# Binding along a strand of a tRNA methyltransferase

A histidine sits midway along a strand of our target, tRNA (guanine(46)-N(7))-methyltransferase from Verrucomicrobiota, close to a cluster of leucines. We approach this site with an 85-residue minibinder. Every structure and outcome here is predicted, and none rests on measurement.

Target sequence: MRATASRPEFSGRIEASYLLEYLLPRESLRALHVYFPDPWPKRKHRKNRLVNARFTELARRVLTPGGVVYLRTDDEDYFAQMTAAFAANTDFCLAEMPAELSRIMTDFEKDFLAKGVNTRRAAYQRR

Starting binder: QFYIFFEFSKESVKEFLENQEIVKRFEKASKLASLLPEFKKDKGKRGFLAGLIKASSSSSSSSEEDIEEVSKNLSEFLSYVANLQ

In silico complex, binder last:
Amino acid sequence: MRATASRPEFSGRIEASYLLEYLLPRESLRALHVYFPDPWPKRKHRKNRLVNARFTELARRVLTPGGVVYLRTDDEDYFAQMTAAFAANTDFCLAEMPAELSRIMTDFEKDFLAKGVNTRRAAYQRR
Amino acid sequence: QFYIFFEFSKESVKEFLENQEIVKRFEKASKLASLLPEFKKDKGKRGFLAGLIKASSSSSSSSEEDIEEVSKNLSEFLSYVANLQ
């Protein structure tokens, strides 16, 4: 089955799910960081949320065994969805958030640290 | 203000330097990134991509430093492209 017309390459933007599904090779990442994806707070728009059950399958695809996906959000409903989706995927287990982030995030860390103390954080390790 | 970052394993970068898979993935990513107006404005990122393609096409009996440098540059490029969304 093919999903067409919903691919964002027609808009000239690159969607994260496209990178995970089509561009990144299987088992090429030791870590994947997903911070502050759009929470689509209205119930009718929540199908647009990036992090769902399908996303956990894409994350499993691109992570090496032992690789980790790190999540941050400031929306409590979305955080509950994220944790439920990864808890339901038996290829992942809960992992600790490291105190330090990798150095490739240095330029971006300033922006997400400014979002402050209300940040919900979780990490899941691929088996 | 969505941020997504990709950290490549050293093993995957090493394998890519020894085959054409990296070239295909970079060509796809570069083509998609060239459609983004903000990337066209950032001239420093163009030079970065050209350098990465050149390094990926050279002989790969490289040191650990070369592998780490390519992995860092690839991760930064894809993170930059994805964060333009």

The binder's first strand pairs its backbone with target R30, A31, H33 and Y35, while its helices contact the surrounding surface. Each step changes binder residues in the current lead, the best design so far.

## The paired strand

Step 1 combines F6->P, E7->N and L32->E. Binder F6 rests against target L19, L24, L29 and L32. Binder E7 forms a salt bridge with target R30 and hydrogen bonds with H33 and S102, while binder L32 grazes target E9. Grafting these changes onto the starting design is predicted to loosen its grip greatly. No reliable pose emerges. Proline lacks an amide hydrogen and may distort the strand, though its effect is not isolated.

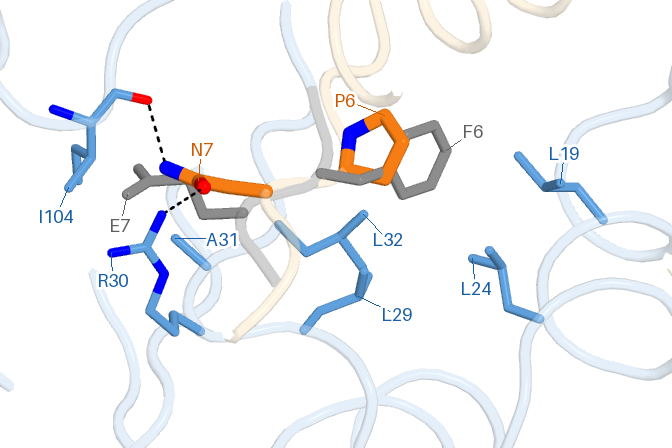
E7->N and F6->P, with old side chains gray and new ones orange, beside target L19, L24, L29, R30, A31, L32 and I104 in blue. In every panel, a dashed line is a polar contact in that particular model; the text counts only contacts that most of the models share.

Step 2 makes Y3->P, E7->N and S34->T. Binder Y3 pairs with target Y35 and touches F36, F108 and D111; binder S34 has no stable contact. The modelled changes likely disfavor complex formation. The pose is again uncertain, and a proline within the strand is again a plausible cause.

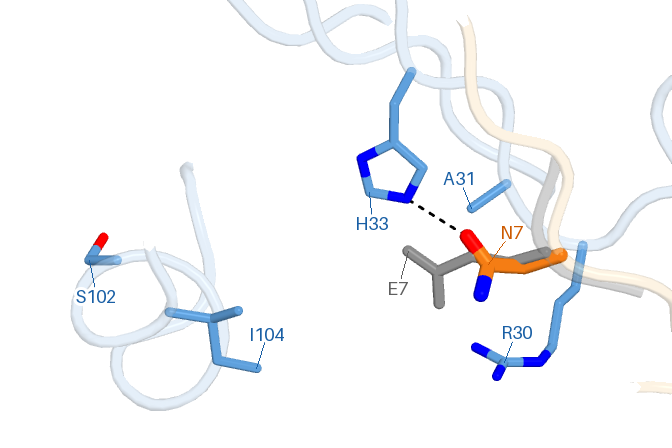
E7->N beside target R30, A31, H33, S102 and I104.

## The flanking helices

Step 3 examines S75->M, at a serine lying against target I104. Predicted binding is essentially unaffected. Methionine finds no lasting partner, suggesting that the original contact contributes little.

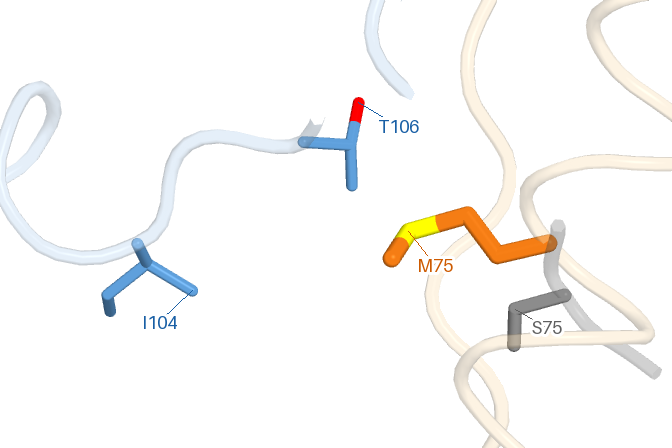
S75->M near target I104 and T106.

Step 4 makes K72->D, where the lysine only brushes target R103. With it in place, the target is expected to be engaged about as well as before. Aspartate gains a salt bridge to R103, but the cost of shedding water may cancel the attraction. The starting design remains the current lead.

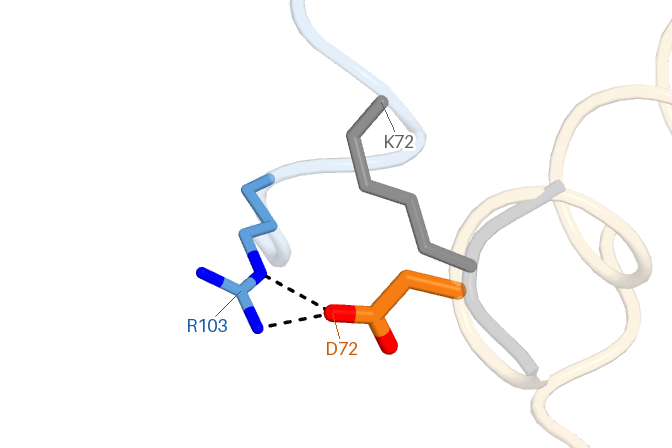
K72->D beside target R103.

Step 5 makes F16->I in the first helix, where phenylalanine leans on target P25. Grafting it onto the current lead greatly improves the predicted grip, and the change is carried forward. Isoleucine still meets P25, while binder Y3 and F5 now reach target F112. The smaller, branched side chain may let the binder settle more comfortably, although these modest contact differences hardly explain so large a gain.

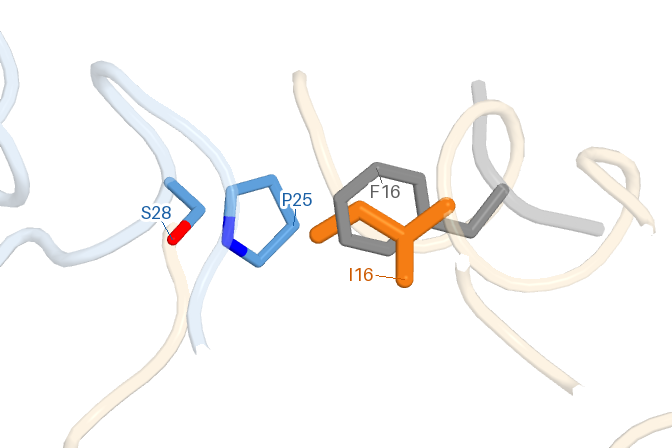
F16->I beside target P25 and S28.

## Around the target's arginine and histidine

Step 6 combines E7->G, F26->M and L36->M. Binder E7 engages target R30, A31 and H33, binder F26 touches target L23 and P25, and binder L36 meets target G12. In the model, this set likely disfavors complex formation. Glycine preserves backbone pairing but has no side chain to offer, and neither methionine packs firmly. A more flexible strand and thinner packing could both contribute.

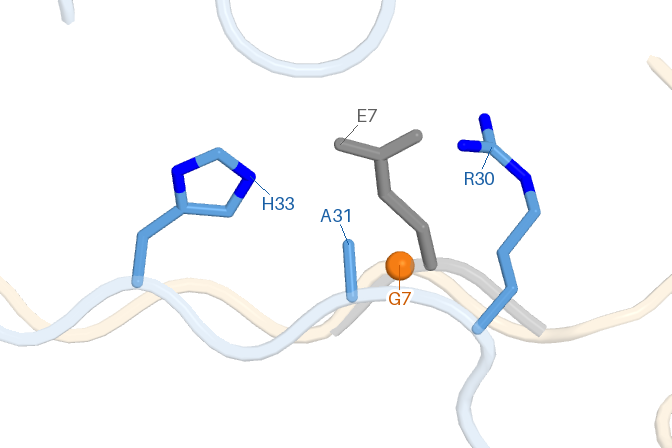
E7->G beside target R30, A31 and H33.

Step 7 examines Y3->W, E7->W and I16->T. Besides the glutamate, these replace a tyrosine hydrogen-bonded to target D111 and the isoleucine on target P25. Predicted binding is sharply diminished. The pose shifts, the tryptophans keep backbone pairing but lose the polar side-chain bonds, and threonine leaves P25. Added bulk on the strand and lost hydrophobic contact are both possible causes.

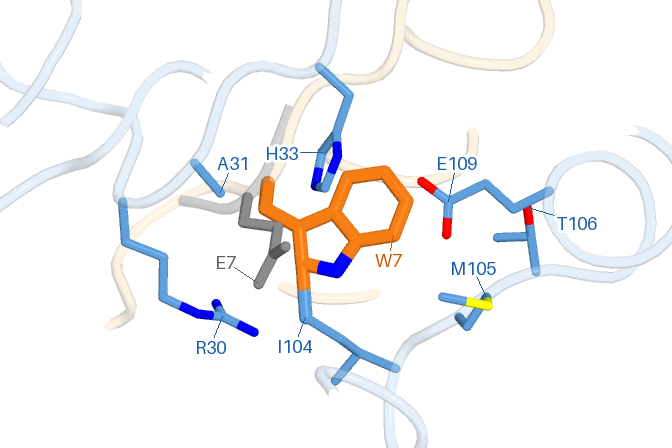
E7->W with target R30, A31, H33, I104, M105, T106 and E109.

Step 8 makes E7->T, R25->F and L32->H. Binder R25 bonds to the backbone of target Y22 and touches L23; binder L32 has no regular partner. With these in place, predicted engagement is far worse than for the current lead. The binder shifts, threonine loses the side-chain bonds to target R30 and H33, and the new histidine stays unengaged. Phenylalanine reaches target L19 and L23, but that packing apparently cannot offset the disruption.

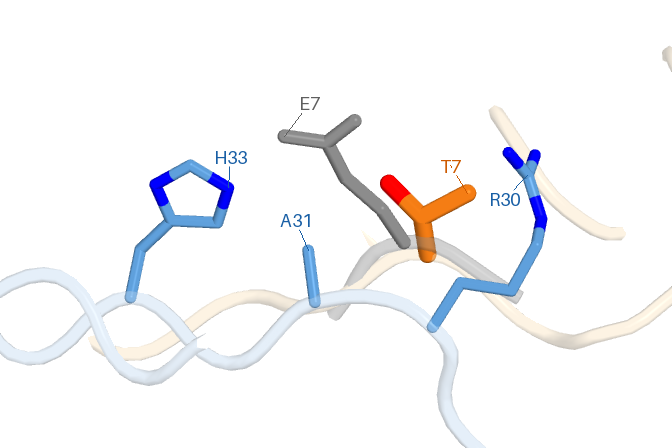
E7->T beside target R30, A31 and H33.

## The leucine patch and the strand's tip

Step 9 makes L78->Y, at a leucine with no persistent target contact. Grafting it on leaves the predicted grip about unchanged, so the current lead stands. Tyrosine covers target L19, L23 and L24 and bonds to the L23 backbone. However, binder I16 leaves target P25 and binder F26 leaves target L23, so gains and losses may balance.

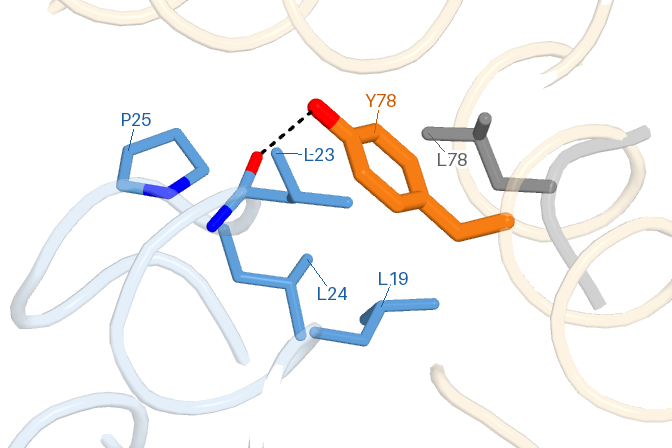
L78->Y beside target L19, L23, L24 and P25.

Step 10 combines I22->F, R25->Y and A29->L in the second helix. Binder I22 touches target P25, and the other two touch target L23. By prediction, the trio likely disfavors complex formation. Tyrosine meets target L23 and P25 but lacks arginine's bond to Y22, phenylalanine finds no stable contact, and leucine only skims L23. This face may have little room for reshaping with bulky groups.

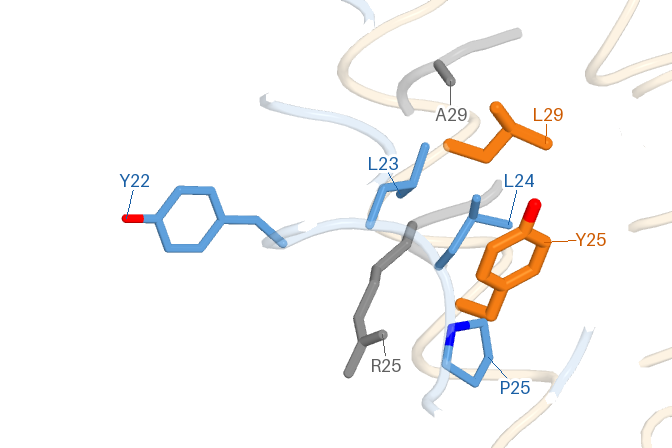
R25->Y and A29->L beside target Y22, L23, L24 and P25.

Step 11 examines F2->E, Y3->L and I16->F. Binder F2 lies among target A16, V34, F36, P37 and L50, binder Y3 touches target F108, D111 and F112, and binder I16 meets target P25. Computed binding is diminished. Glutamate retains only target P37, leucine touches Y35 and F108, and phenylalanine meets P25 and S28. Undoing step 5 could account for the loss, though a charge among nonpolar residues may add to it.

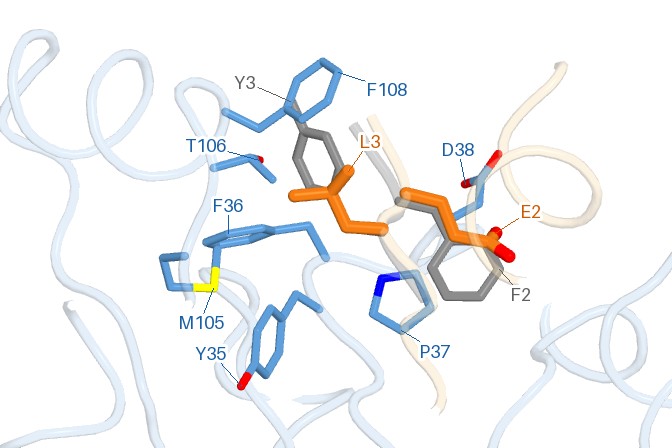
Y3->L and F2->E with target Y35, F36, P37, D38, M105, T106 and F108.

Step 12 makes V81->L, at a valine that has no consistent contact in the current lead. With it in place, modelled engagement is about the same, and the change is set aside. The longer side chain reaches target I14, perhaps offset by contacts lost at target R13, Y22 and F112.

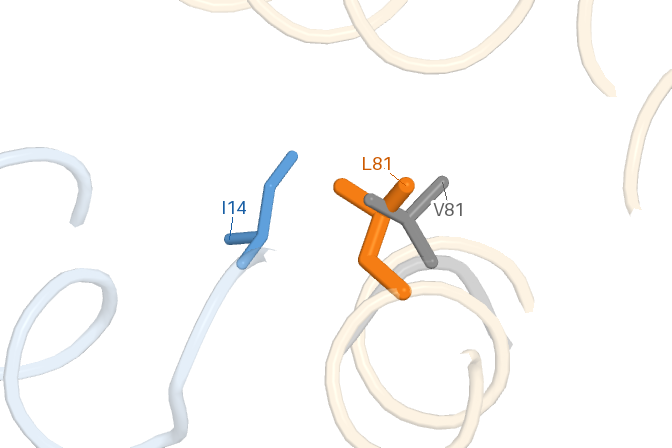
V81->L beside target I14, with the old binder laid onto the new pose.

Step 13 combines F5->K, L78->Y and V81->L. Binder F5 touches target H33, Y35, F108 and F112, while the other two lack steady partners. Grafting these on improves the predicted grip, and all three enter the current lead.

Lysine keeps the backbone bond and packing with target H33 but gives up the other rings. Binder Y78 covers target L19, L23 and L24 and bonds to the L23 backbone, while binder L81 meets target I14 and L19. Each helix change is neutral alone, so they may cooperate around L19, or the lysine may contribute. These variants cannot separate the possibilities.

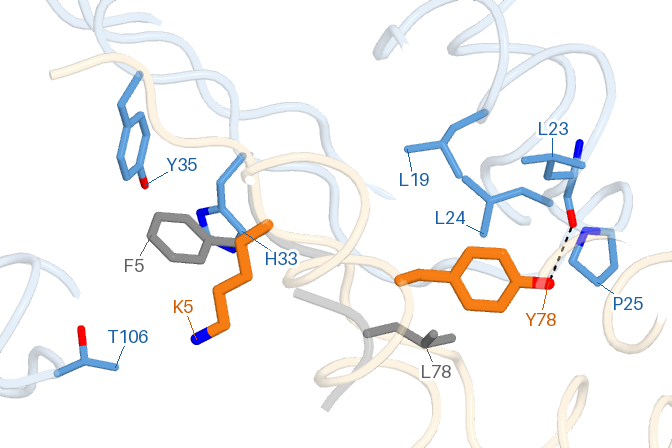
F5->K and L78->Y with target L19, L23, L24, P25, H33, Y35 and T106.

## The two faces of the strand

Step 14 makes I4->E, K5->F and E7->N. Binder I4 sits against target L32 and V34, while binder K5 and E7 both touch target H33. The computed result is that these likely disfavor complex formation. Glutamate makes only glancing contacts, phenylalanine regains target Y35, and asparagine keeps the H33 hydrogen bond without the R30 salt bridge. Placing a charge on the hydrophobic face is a plausible cost.

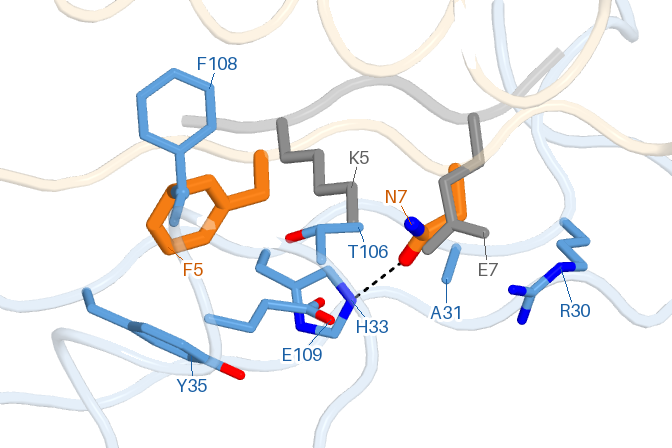
E7->N and K5->F with target R30, A31, H33, Y35, T106, F108 and E109.

Step 15 examines F2->Y, E7->K and I22->V. Binder F2 touches target F36, P37 and L50, binder E7 bridges to target R30, and binder I22 meets target P25. Predicted binding is largely unaffected, and the current lead stays. Tyrosine has no stable contact, valine keeps P25, and lysine preserves backbone pairing despite bringing positive charge near R30. The salt bridge therefore seems dispensable, at least in this combination, which cautions us against blaming earlier losses on its removal.

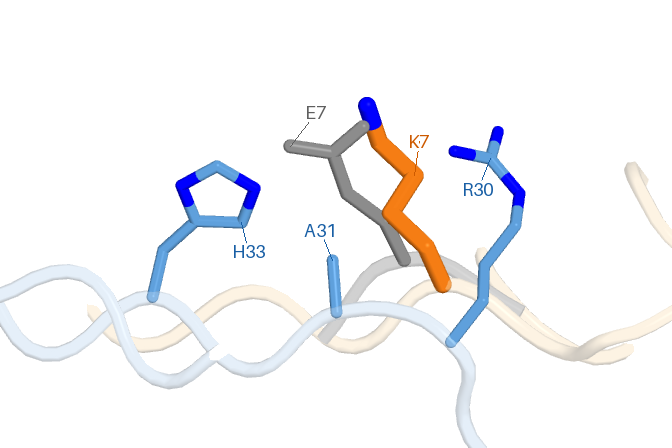
E7->K beside target R30, A31 and H33.

Step 16 combines F6->W, E7->N and F26->W. Binder F6 nestles among target L19, L20, L24, L29 and L32, while binder F26 grazes target L23. With these in place, the target is predicted to be engaged far worse. Binder W6 touches the same leucines, W26 remains peripheral, and N7 loses the polar side-chain bonds. Contacts with target E21, P25 and F36 lapse elsewhere, hinting that the larger ring in the pocket displaces its neighbors.

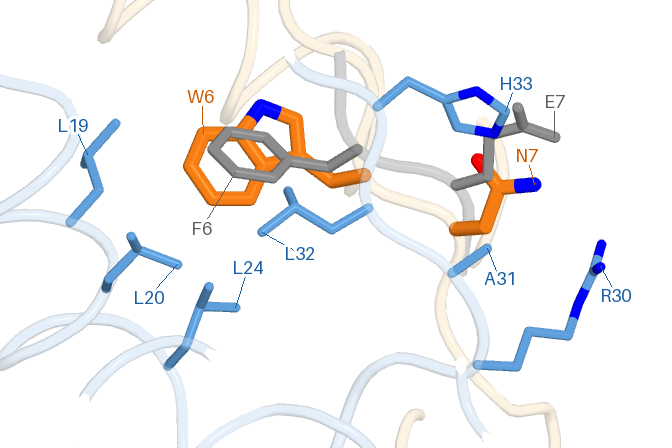
F6->W and E7->N with target L19, L20, L24, R30, A31, L32 and H33.

Step 17 makes F6->L alone, in that same leucine pocket. The modelled change likely disfavors complex formation. Leucine reaches only target L29, and binder I4 loses target L32 and V34. Being hydrophobic is apparently insufficient here: the side chain also has to fill the space.

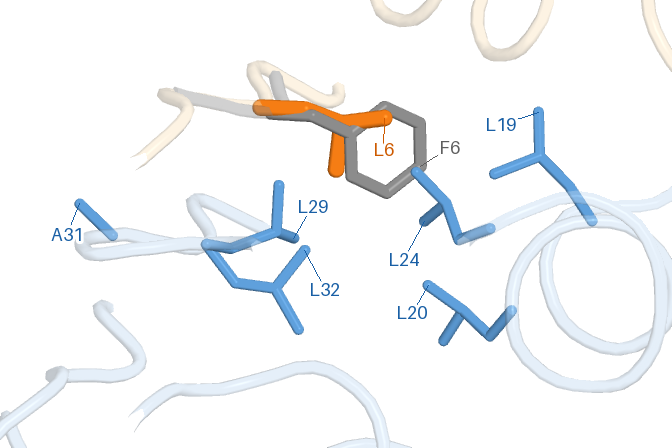
F6->L among target L19, L20, L24, L29, A31 and L32.

Step 18 examines Y3->V, F6->Y and S9->Y. On either side of the pocket phenylalanine, binder Y3 pairs with target Y35, and binder S9 pairs with target S28 and touches R30. Predicted binding is greatly diminished. All three positions keep their contacts, and binder Y9 adds target T64, so the contacts explain little. Burying a hydroxyl among leucines may be costly, but that change is not isolated.

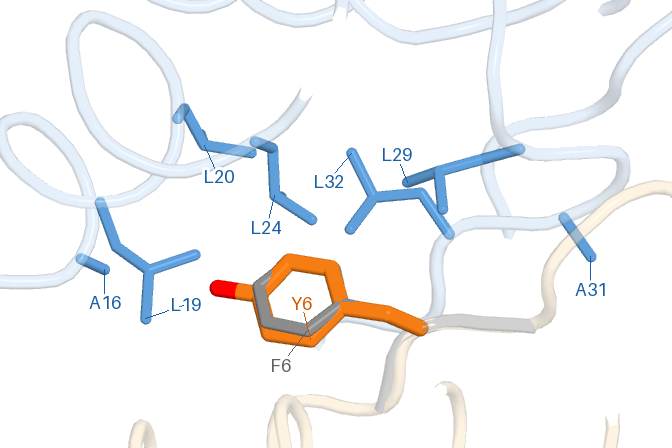
F6->Y among target A16, L19, L20, L24, L29, A31 and L32.

## The whole interface

The best design comes from step 13. It carries F5->K, F16->I, L78->Y and V81->L, has a confidently modelled interface, and is predicted to bind far better than the start.

Final binder: QFYIKFEFSKESVKEILENQEIVKRFEKASKLASLLPEFKKDKGKRGFLAGLIKASSSSSSSSEEDIEEVSKNLSEFYSYLANLQ

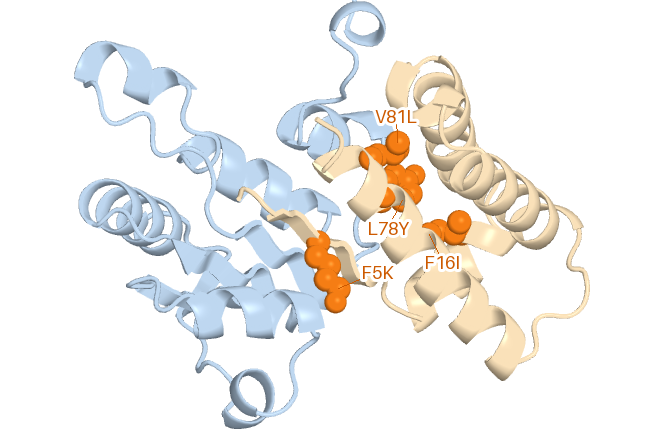
The final complex, with the target pale blue, the binder pale orange and side chains that differ from the start as orange spheres.

The predictions favor a binder strand paired along the target from S28 to Y35, with phenylalanine at binder position 6 filling the leucine pocket and hydrophobic residues at 4 and 8 beside it. Against target P25, they clearly prefer isoleucine to phenylalanine at binder position 16. They also favor binder Y78 and L81 over target I14, L19, L23 and L24, as a package with binder K5. Glutamate at binder position 7 complements target R30 and H33, although lysine is tolerated in one combination.

The most direct predicted warning is against shrinking binder F6 to leucine. Combined changes suggest, less firmly, avoiding proline in the strand, charge at position 4, a larger or more polar ring at position 6, and extra bulk along the second helix.